The target is the late embryogenesis abundant protein from Syntrophus.

Target sequence: MKNARLLLVLWLIFWGLFACSHQQMIRKPEFIKISEVELLDINKENVTLRVRTLFHNPNPFGCSVENTTFNTYIDGQPLGASRIQGTLNIKGNENFELLLDSRLLLASLPKVLFSIFQKPNVEVEVIGQTILVTALSNMTFSFHPKSRVAVKNRMKNMIRTKILSRLTESRSISFPFSVSGQ

Starting binder sequence: NEEEKKEIEEELKSILQYFSNNFDLIDLLREIGKNSDDPKVKREVRETIKMAYKALAELDKEWQYYVKKLAQ

Backbone model:
Amino acid sequence: MKNARLLLVLWLIFWGLFACSHQQMIRKPEFIKISEVELLDINKENVTLRVRTLFHNPNPFGCSVENTTFNTYIDGQPLGASRIQGTLNIKGNENFELLLDSRLLLASLPKVLFSIFQKPNVEVEVIGQTILVTALSNMTFSFHPKSRVAVKNRMKNMIRTKILSRLTESRSISFPFSVSGQ
Amino acid sequence: NEEEKKEIEEELKSILQYFSNNFDLIDLLREIGKNSDDPKVKREVRETIKMAYKALAELDKEWQYYVKKLAQ
Repeated sequence: MKNARLLLVLWLIFWGLFACSHQQMIRKPEFIKISEVELLDINKENVTLRVRTLFHNPNPFGCSVENTTFNTYIDGQPLGASRIQGTLNIKGNENFELLLDSRLLLASLPKVLFSIFQKPNVEVEVIGQTILVTALSNMTFSFHPKSRVAVKNRMKNMIRTKILSRLTESRSISFPFSVSGQ
Repeated sequence: NEEEKKEIEEELKSILQYFSNNFDLIDLLREIGKNSDDPKVKREVRETIKMAYKALAELDKEWQYYVKKLAQ
């Protein structure tokens, strides 16, 4: 009688623990760092920067990242609202990168260039959200990473080369960010 | 001493790189301002050129400090 009640209680505790473990909620990705700011493109119509943001998936299961929207700031200068269409598949318990591409607002370009050319580091801030899609459910993941990122000489040299070479090739040079009058 | 002298020479070399960066930046900013009809962009260009000249003035002060220190 007493042993049967003990076994029943232990059995109920086991099933309770199993149920709690089975009902464990989806955990948010963990921000690790902003690893790099890159220049992707300078053309007649835009200047595009990429912010590489490293996260960790703490869940034991895989998920996908969909419909990312964000705003990026470099030394407080807004790059403009942006979004990524498409899906990034992430393995369980693994690090992943969000590649946050922003087309620069033309009004922010002068001070962004100042920061890139004059400072060894820039403060990068991203405010965004994405949808984590799992086999169990979806959740909105909001993120607000902020860190100082070293500016590599390679990035400065790319900017000099692409902008200055276009200036020397055309008398009426249209910077991609200045001429559209749109 | 020789170790301190080498450190000062590295600082002077770094300062020269930042002088070059400032001149390149001012040239880029002038072209951006020249090619834009947006008054907000023109204002930002003017403000940023002022920041670049202020940075040149600070670099000149650092240069003079290290040159004087090297001469001792």

However plausible they appear, the structures and binding effects described here are all predictions, not measurements.

The first candidate, p.Leu25Phe/p.Leu28Ile/p.Val45His, ranks far lower than the starting design. Originally, Leu25 and Leu28 of the binder's first helix cover a largely hydrophobic target surface that includes Leu113, Phe114, Phe117, Ile163 and Leu164, while Val45 grazes target Pro110. The variant cannot be placed reliably. Reshaping both leucines may spoil the fit, although the histidine could also contribute.

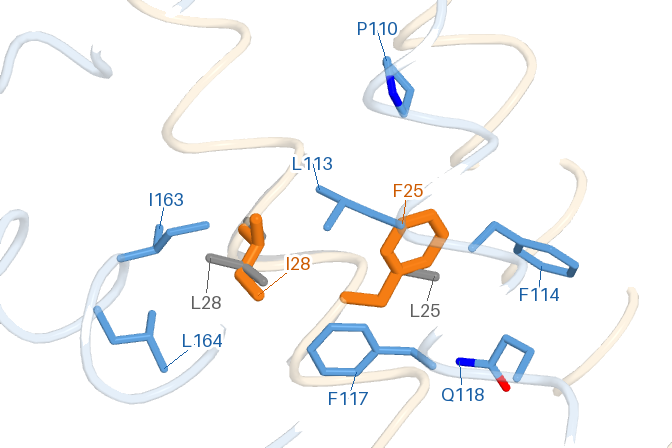
Substitutions p.Leu25Phe/p.Leu28Ile overlaid on the earlier pose near target Phe114, Phe117 and Ile163, with old side chains gray, new ones orange and target residues blue. Here and below, any dashes link polar atoms that lie close in one sampled model; the description keeps to bonds found in a majority of the models.

With p.Leu29Phe/p.Glu44Pro, predicted binding is much weaker, and the binding mode is uncertain. Binder Leu29 normally rests against target Pro110, while Glu44, in the binder's second helix, touches target Ala107 and Pro110 and forms a salt bridge with Lys111. Proline removes that charge and tends to disrupt helices, and phenylalanine may crowd the interface.

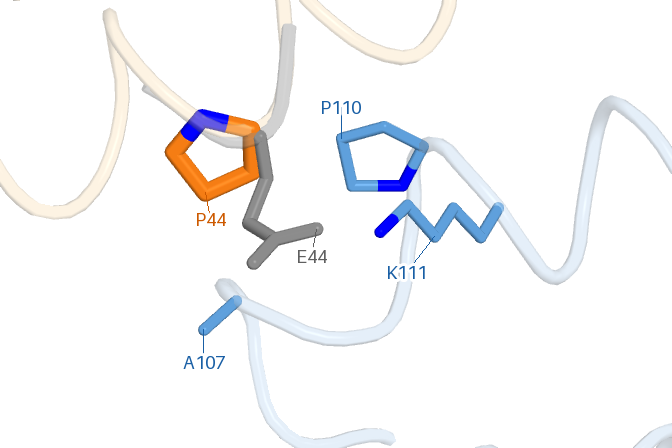
Substitution p.Glu44Pro overlaid on the earlier pose beside target Ala107, Pro110 and Lys111.

Candidate p.Asn21Asp/p.Ala55Val is a better predicted binder and becomes the working design. Binder position 21 trades a hydrogen bond to the backbone of target Phe117 for a salt bridge with Lys156. Binder Val55 reaches target Phe114 and Gln118, which alanine did not consistently do. As the pose shifts, binder Ile32 moves from target Leu109 to Leu106, and binder Glu47 loses its salt bridge with Lys111. The new charge pair and the added nonpolar surface could each explain the gain.

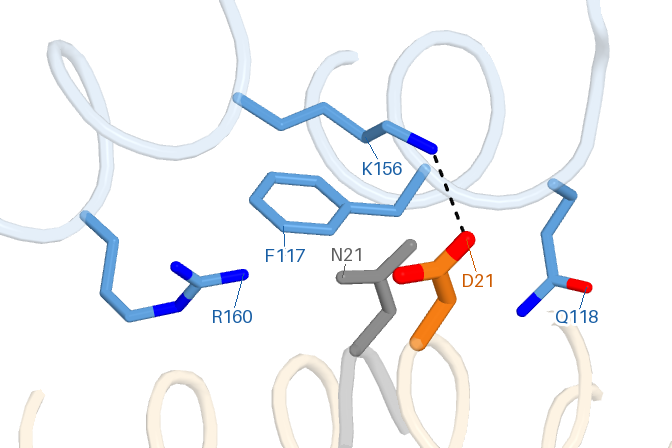
Substitution p.Asn21Asp with target Phe117, Gln118, Lys156 and Arg160.

The combination p.Gln17Trp/p.Leu25Phe/p.Glu44Asp greatly underperforms the working design in silico. The binder adopts a different pose, in which its Trp17 lies against target Ile163 and Leu167, whereas glutamine only brushed Asn153. Binder positions 25 and 44 disengage, giving up the hydrophobic contacts around target Phe114 and the salt bridge to Lys111. The tryptophan's contacts apparently do not compensate.

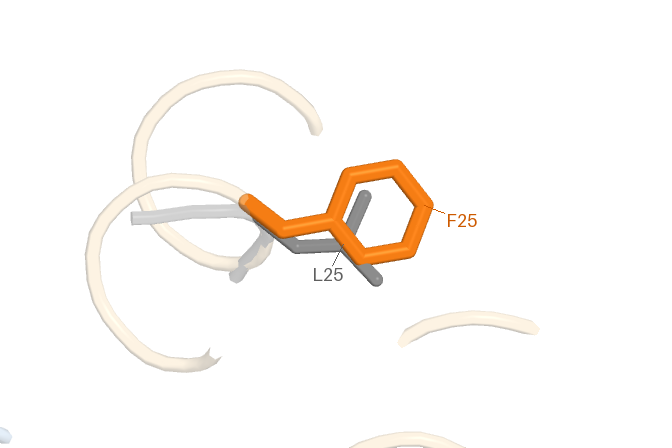
Substitution p.Leu25Phe with the old binder overlaid on the new pose, where no target residue is near enough to draw.

Candidate p.Phe23Tyr/p.Asp27Glu/p.Lys40Glu ranks higher, and all three substitutions are carried forward. Binder position 23 stays clear of the target, Glu27 just reaches target Leu164, and Glu40 sits more fully against target Ala107 than lysine did. These modest changes do not readily explain the result, though a more negative binder may suit a site bordered by lysines and arginine.

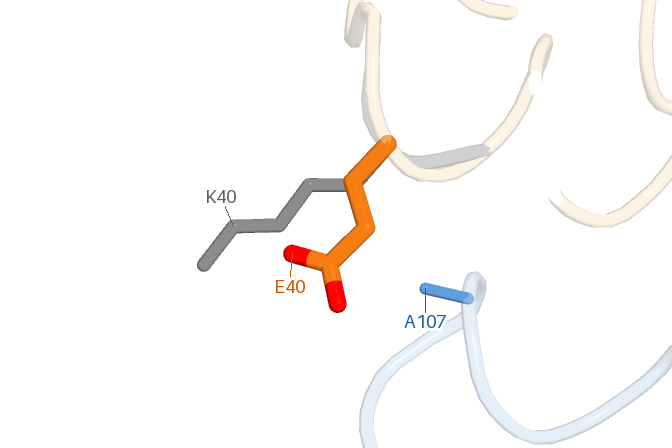
Substitution p.Lys40Glu beside target Ala107.

Introducing p.Asp21Glu/p.Leu29Met/p.Met51Asn gives a far poorer predicted binder, with no dependable placement. In the working design, these binder positions meet target Lys156, Pro110 and Phe114, respectively. Glutamate retains the charge but lengthens the side chain, methionine is more flexible than leucine, and polar asparagine is an unpromising partner for an aromatic ring. Their separate effects are unresolved.

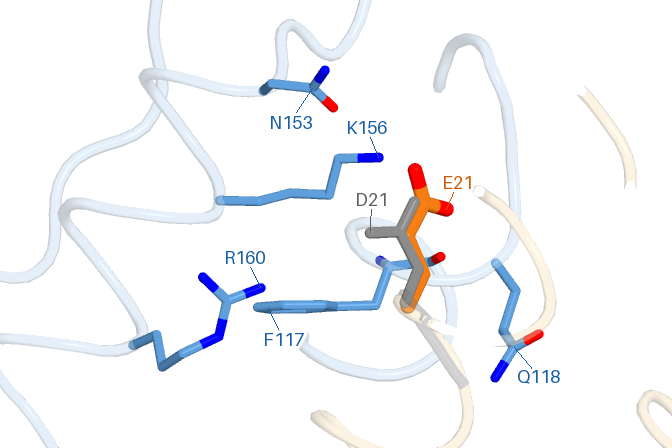
Substitution p.Asp21Glu overlaid on the earlier pose near target Phe117, Lys156 and Arg160.

Predicted binding is much weaker for p.Leu28Gln/p.Glu44Tyr, whose position on the target is unclear. Binder Leu28 had nestled among target Phe117, Arg160, Ile163 and Leu164, mostly nonpolar surroundings where an amide would probably lack hydrogen-bond partners. Tyrosine at binder position 44 also forfeits the charge that pairs with target Lys111.

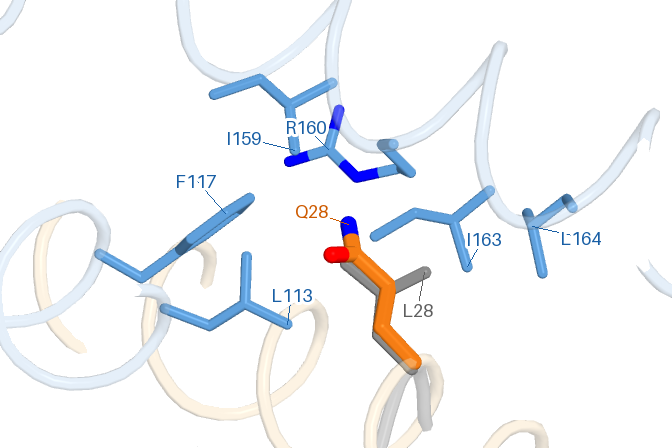
Substitution p.Leu28Gln overlaid on the earlier pose among target Phe117, Arg160, Ile163 and Leu164.

Candidate p.Asp24Glu/p.Glu27Asp/p.Leu29Ala ranks far lower and yields no trustworthy complex. Binder Asp24 had formed a salt bridge with target Arg160, and Glu27 had skimmed target Leu164. Both replacements conserve charge while altering reach. Alanine at binder position 29 removes most of the side chain that covered target Pro110, a plausible cause of the decline, though not an isolated one.

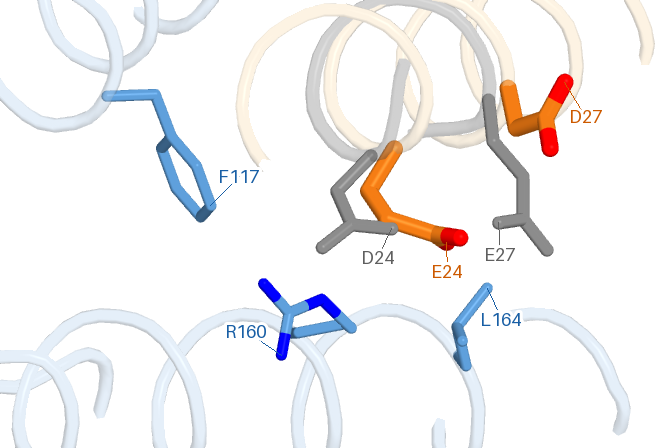
Substitutions p.Asp24Glu/p.Glu27Asp overlaid on the earlier pose near target Phe117, Arg160 and Leu164.

The single substitution p.Gln17Glu leaves predicted binding essentially unchanged and is not retained. Binder position 17 loses its marginal contact with target Asn153, while binder Tyr18 gains one with target Pro120. The glutamine therefore seems peripheral, and the added charge finds no partner.

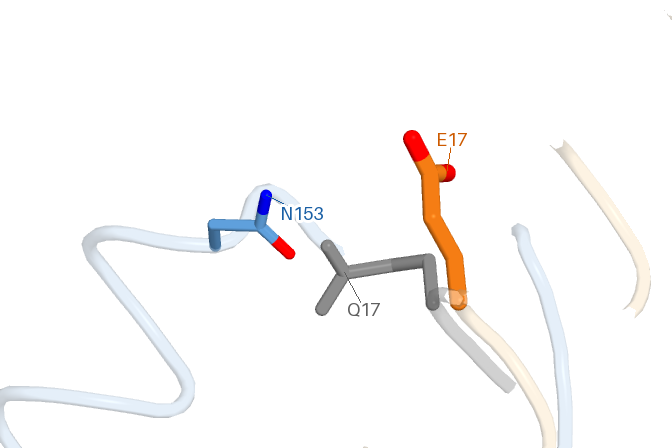
Substitution p.Gln17Glu near target Asn153.

Candidate p.Leu25His/p.Leu29Ala/p.Met51Val underperforms by a wide margin in silico, and its orientation is undetermined. The original binder side chains form a hydrophobic face, with Leu25 against target Leu113, Phe114 and Phe117, Leu29 against Pro110, and Met51 against Phe114. Making one more polar and shortening the others probably leaves this surface poorly covered.

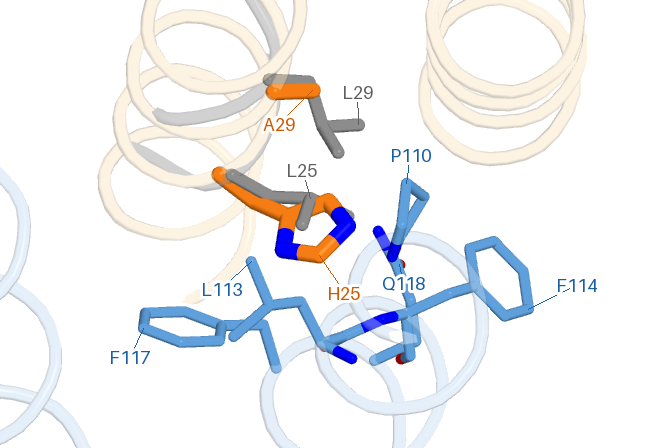
Substitutions p.Leu25His/p.Leu29Ala overlaid on the earlier pose near target Pro110, Leu113, Phe114 and Phe117.

A much poorer predicted binder results from p.Gln17His/p.Val45Ile/p.Thr48Trp, for which no credible pose emerges. Binder Gln17 and Val45 had only glancing contacts with target Asn153 and Pro110, respectively, but Thr48 had fitted against both Pro110 and Phe114. A bulky indole may not find room there, although the accompanying substitutions cannot be excluded as causes.

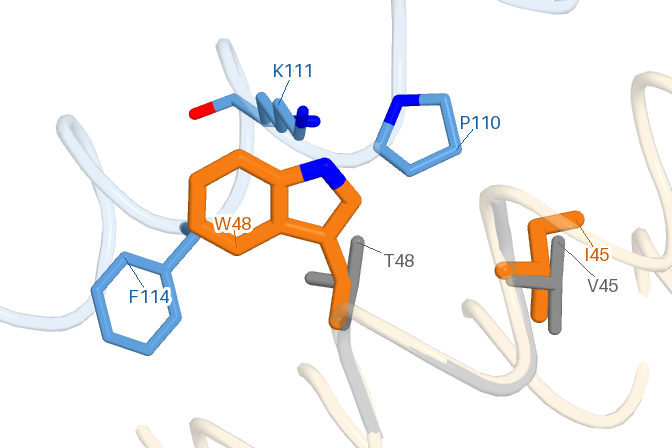
Substitutions p.Thr48Trp/p.Val45Ile overlaid on the earlier pose beside target Pro110, Lys111 and Phe114.

Candidate p.Glu31Ser/p.Ile32Thr/p.Glu44Asp ranks far lower, with no well-defined binding mode. In the working design, binder Glu31 lies along target Leu164, and Ile32 contacts target Leu106, Leu109 and Ile163. Serine and threonine offer these residues less nonpolar surface, while the shorter aspartate at binder position 44 may struggle to reach target Lys111.

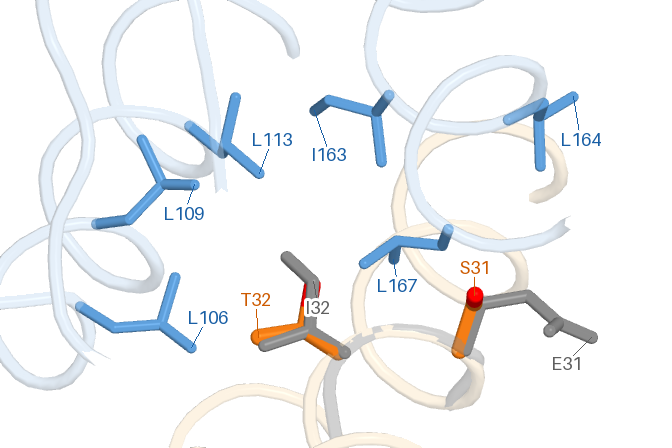
Substitutions p.Ile32Thr/p.Glu31Ser overlaid on the earlier pose near target Leu106, Leu109, Ile163 and Leu164.

With p.Asn35Trp, predicted binding is stronger, and the candidate becomes the working design. Asparagine at this position in the binder's first helix touched only target Leu167. Tryptophan keeps that contact and extends to target Ile42, Asn43, Lys44, Leu106 and Ser170, with a backbone hydrogen bond to Lys44 and a hydrogen bond to Ser170. Binder Ile32 loses touch with target Leu106. The gain belongs to this one substitution, probably because its broad ring fills a previously underused site while also making polar contacts.

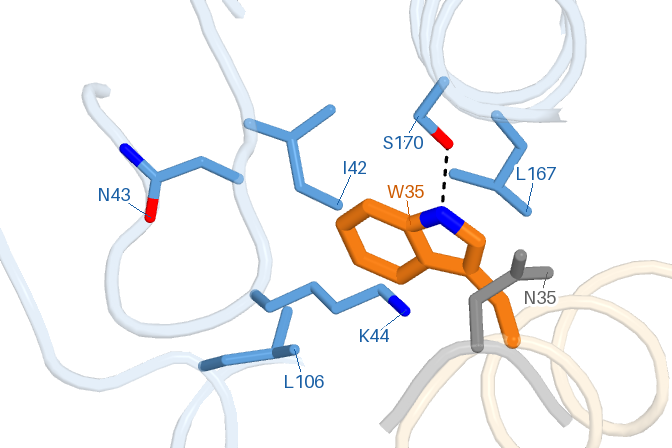
Substitution p.Asn35Trp among target Ile42, Asn43, Lys44, Leu106, Leu167 and Ser170.

Candidate p.Thr48Ser ranks about level with the working design and is not adopted. The binder's serine loses threonine's contact with target Phe114 but stays against Pro110 and hydrogen-bonds to its backbone. Elsewhere, binder Asp21 switches its salt bridge from target Lys156 to Lys152, Asp24 pairs with Lys156, and Leu28 leaves target Arg160. These exchanges appear to balance, suggesting that either small hydroxyl side chain suits position 48.

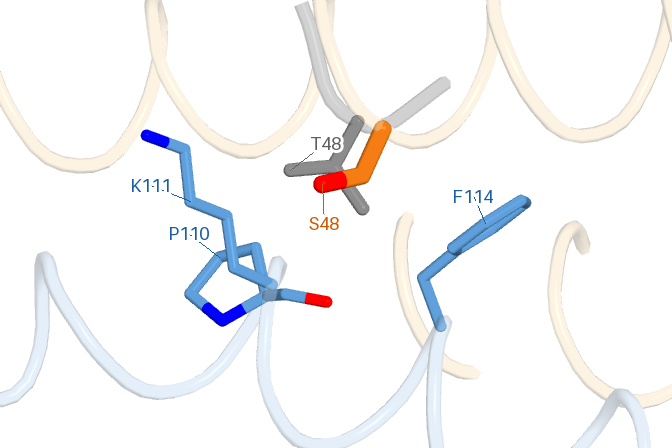
Substitution p.Thr48Ser beside target Pro110, Lys111 and Phe114.

For p.Tyr18Phe/p.Asp24Gly, predicted binding is much the same, so the working design stands. Binder Phe18 meets target Pro120 as tyrosine did, suggesting that the hydroxyl is dispensable. Binder Gly24 keeps only a faint contact with target Arg160. The aspartate it replaces touches that arginine but no longer forms a salt bridge, which may explain why its removal is tolerated.

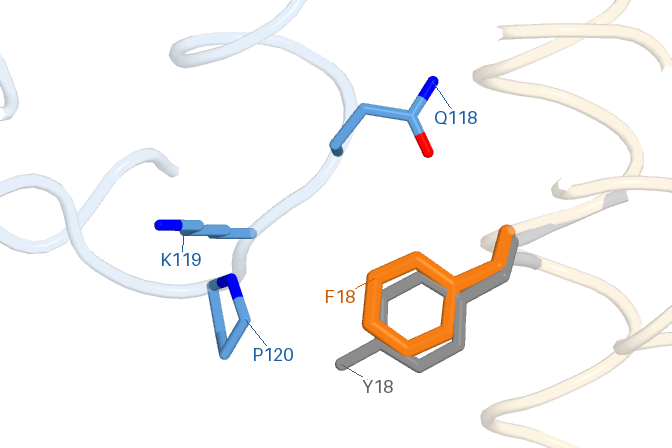
Substitution p.Tyr18Phe near target Gln118, Lys119 and Pro120.

The best design overall carries p.Asn21Asp/p.Phe23Tyr/p.Asp27Glu/p.Asn35Trp/p.Lys40Glu/p.Ala55Val. It ranks far higher than the starting design, and its interface is modelled with confidence.

Final binder sequence: NEEEKKEIEEELKSILQYFSDNYDLIELLREIGKWSDDPEVKREVRETIKMAYKVLAELDKEWQYYVKKLAQ

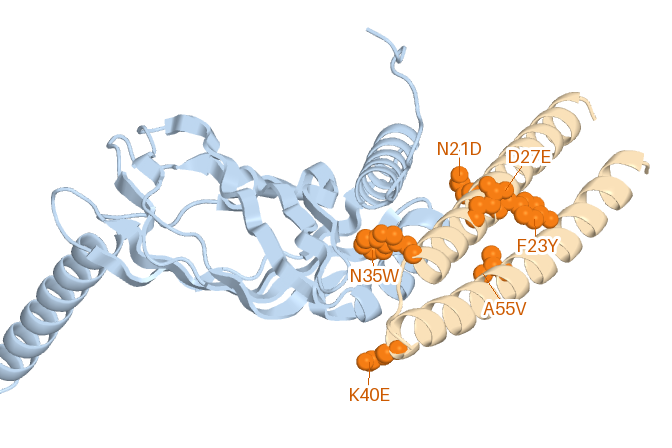
The final complex, with the target pale blue, the binder pale orange and side chains that differ from the start shown as orange spheres.

The predictions favor a binder that covers the target's hydrophobic helical surface with closely fitting nonpolar side chains. Binder Leu25, Leu28, Leu29 and Ile32 serve target Pro110, Leu113, Phe114, Phe117, Ile163 and Leu164, while Met51 and Val55 flank Phe114 and Val41 meets Leu106 and Ala107. Tryptophan at binder position 35, between target Ile42, Leu106 and Leu167, is the only individually demonstrated improvement in predicted binding. Around this core, the models favor acidic residues facing target lysines, notably binder Asp21 for Lys156 and Glu44 for Lys111, and a small hydroxyl side chain at position 48. Binder Asn22 adds a hydrogen bond to target Gln118, while positions 17, 18 and 24 show some tolerance. The predictions argue against making the core leucines polar or changing their shape, replacing Glu44, or adding bulk at position 48, although each of these cautions rests on candidates with several substitutions.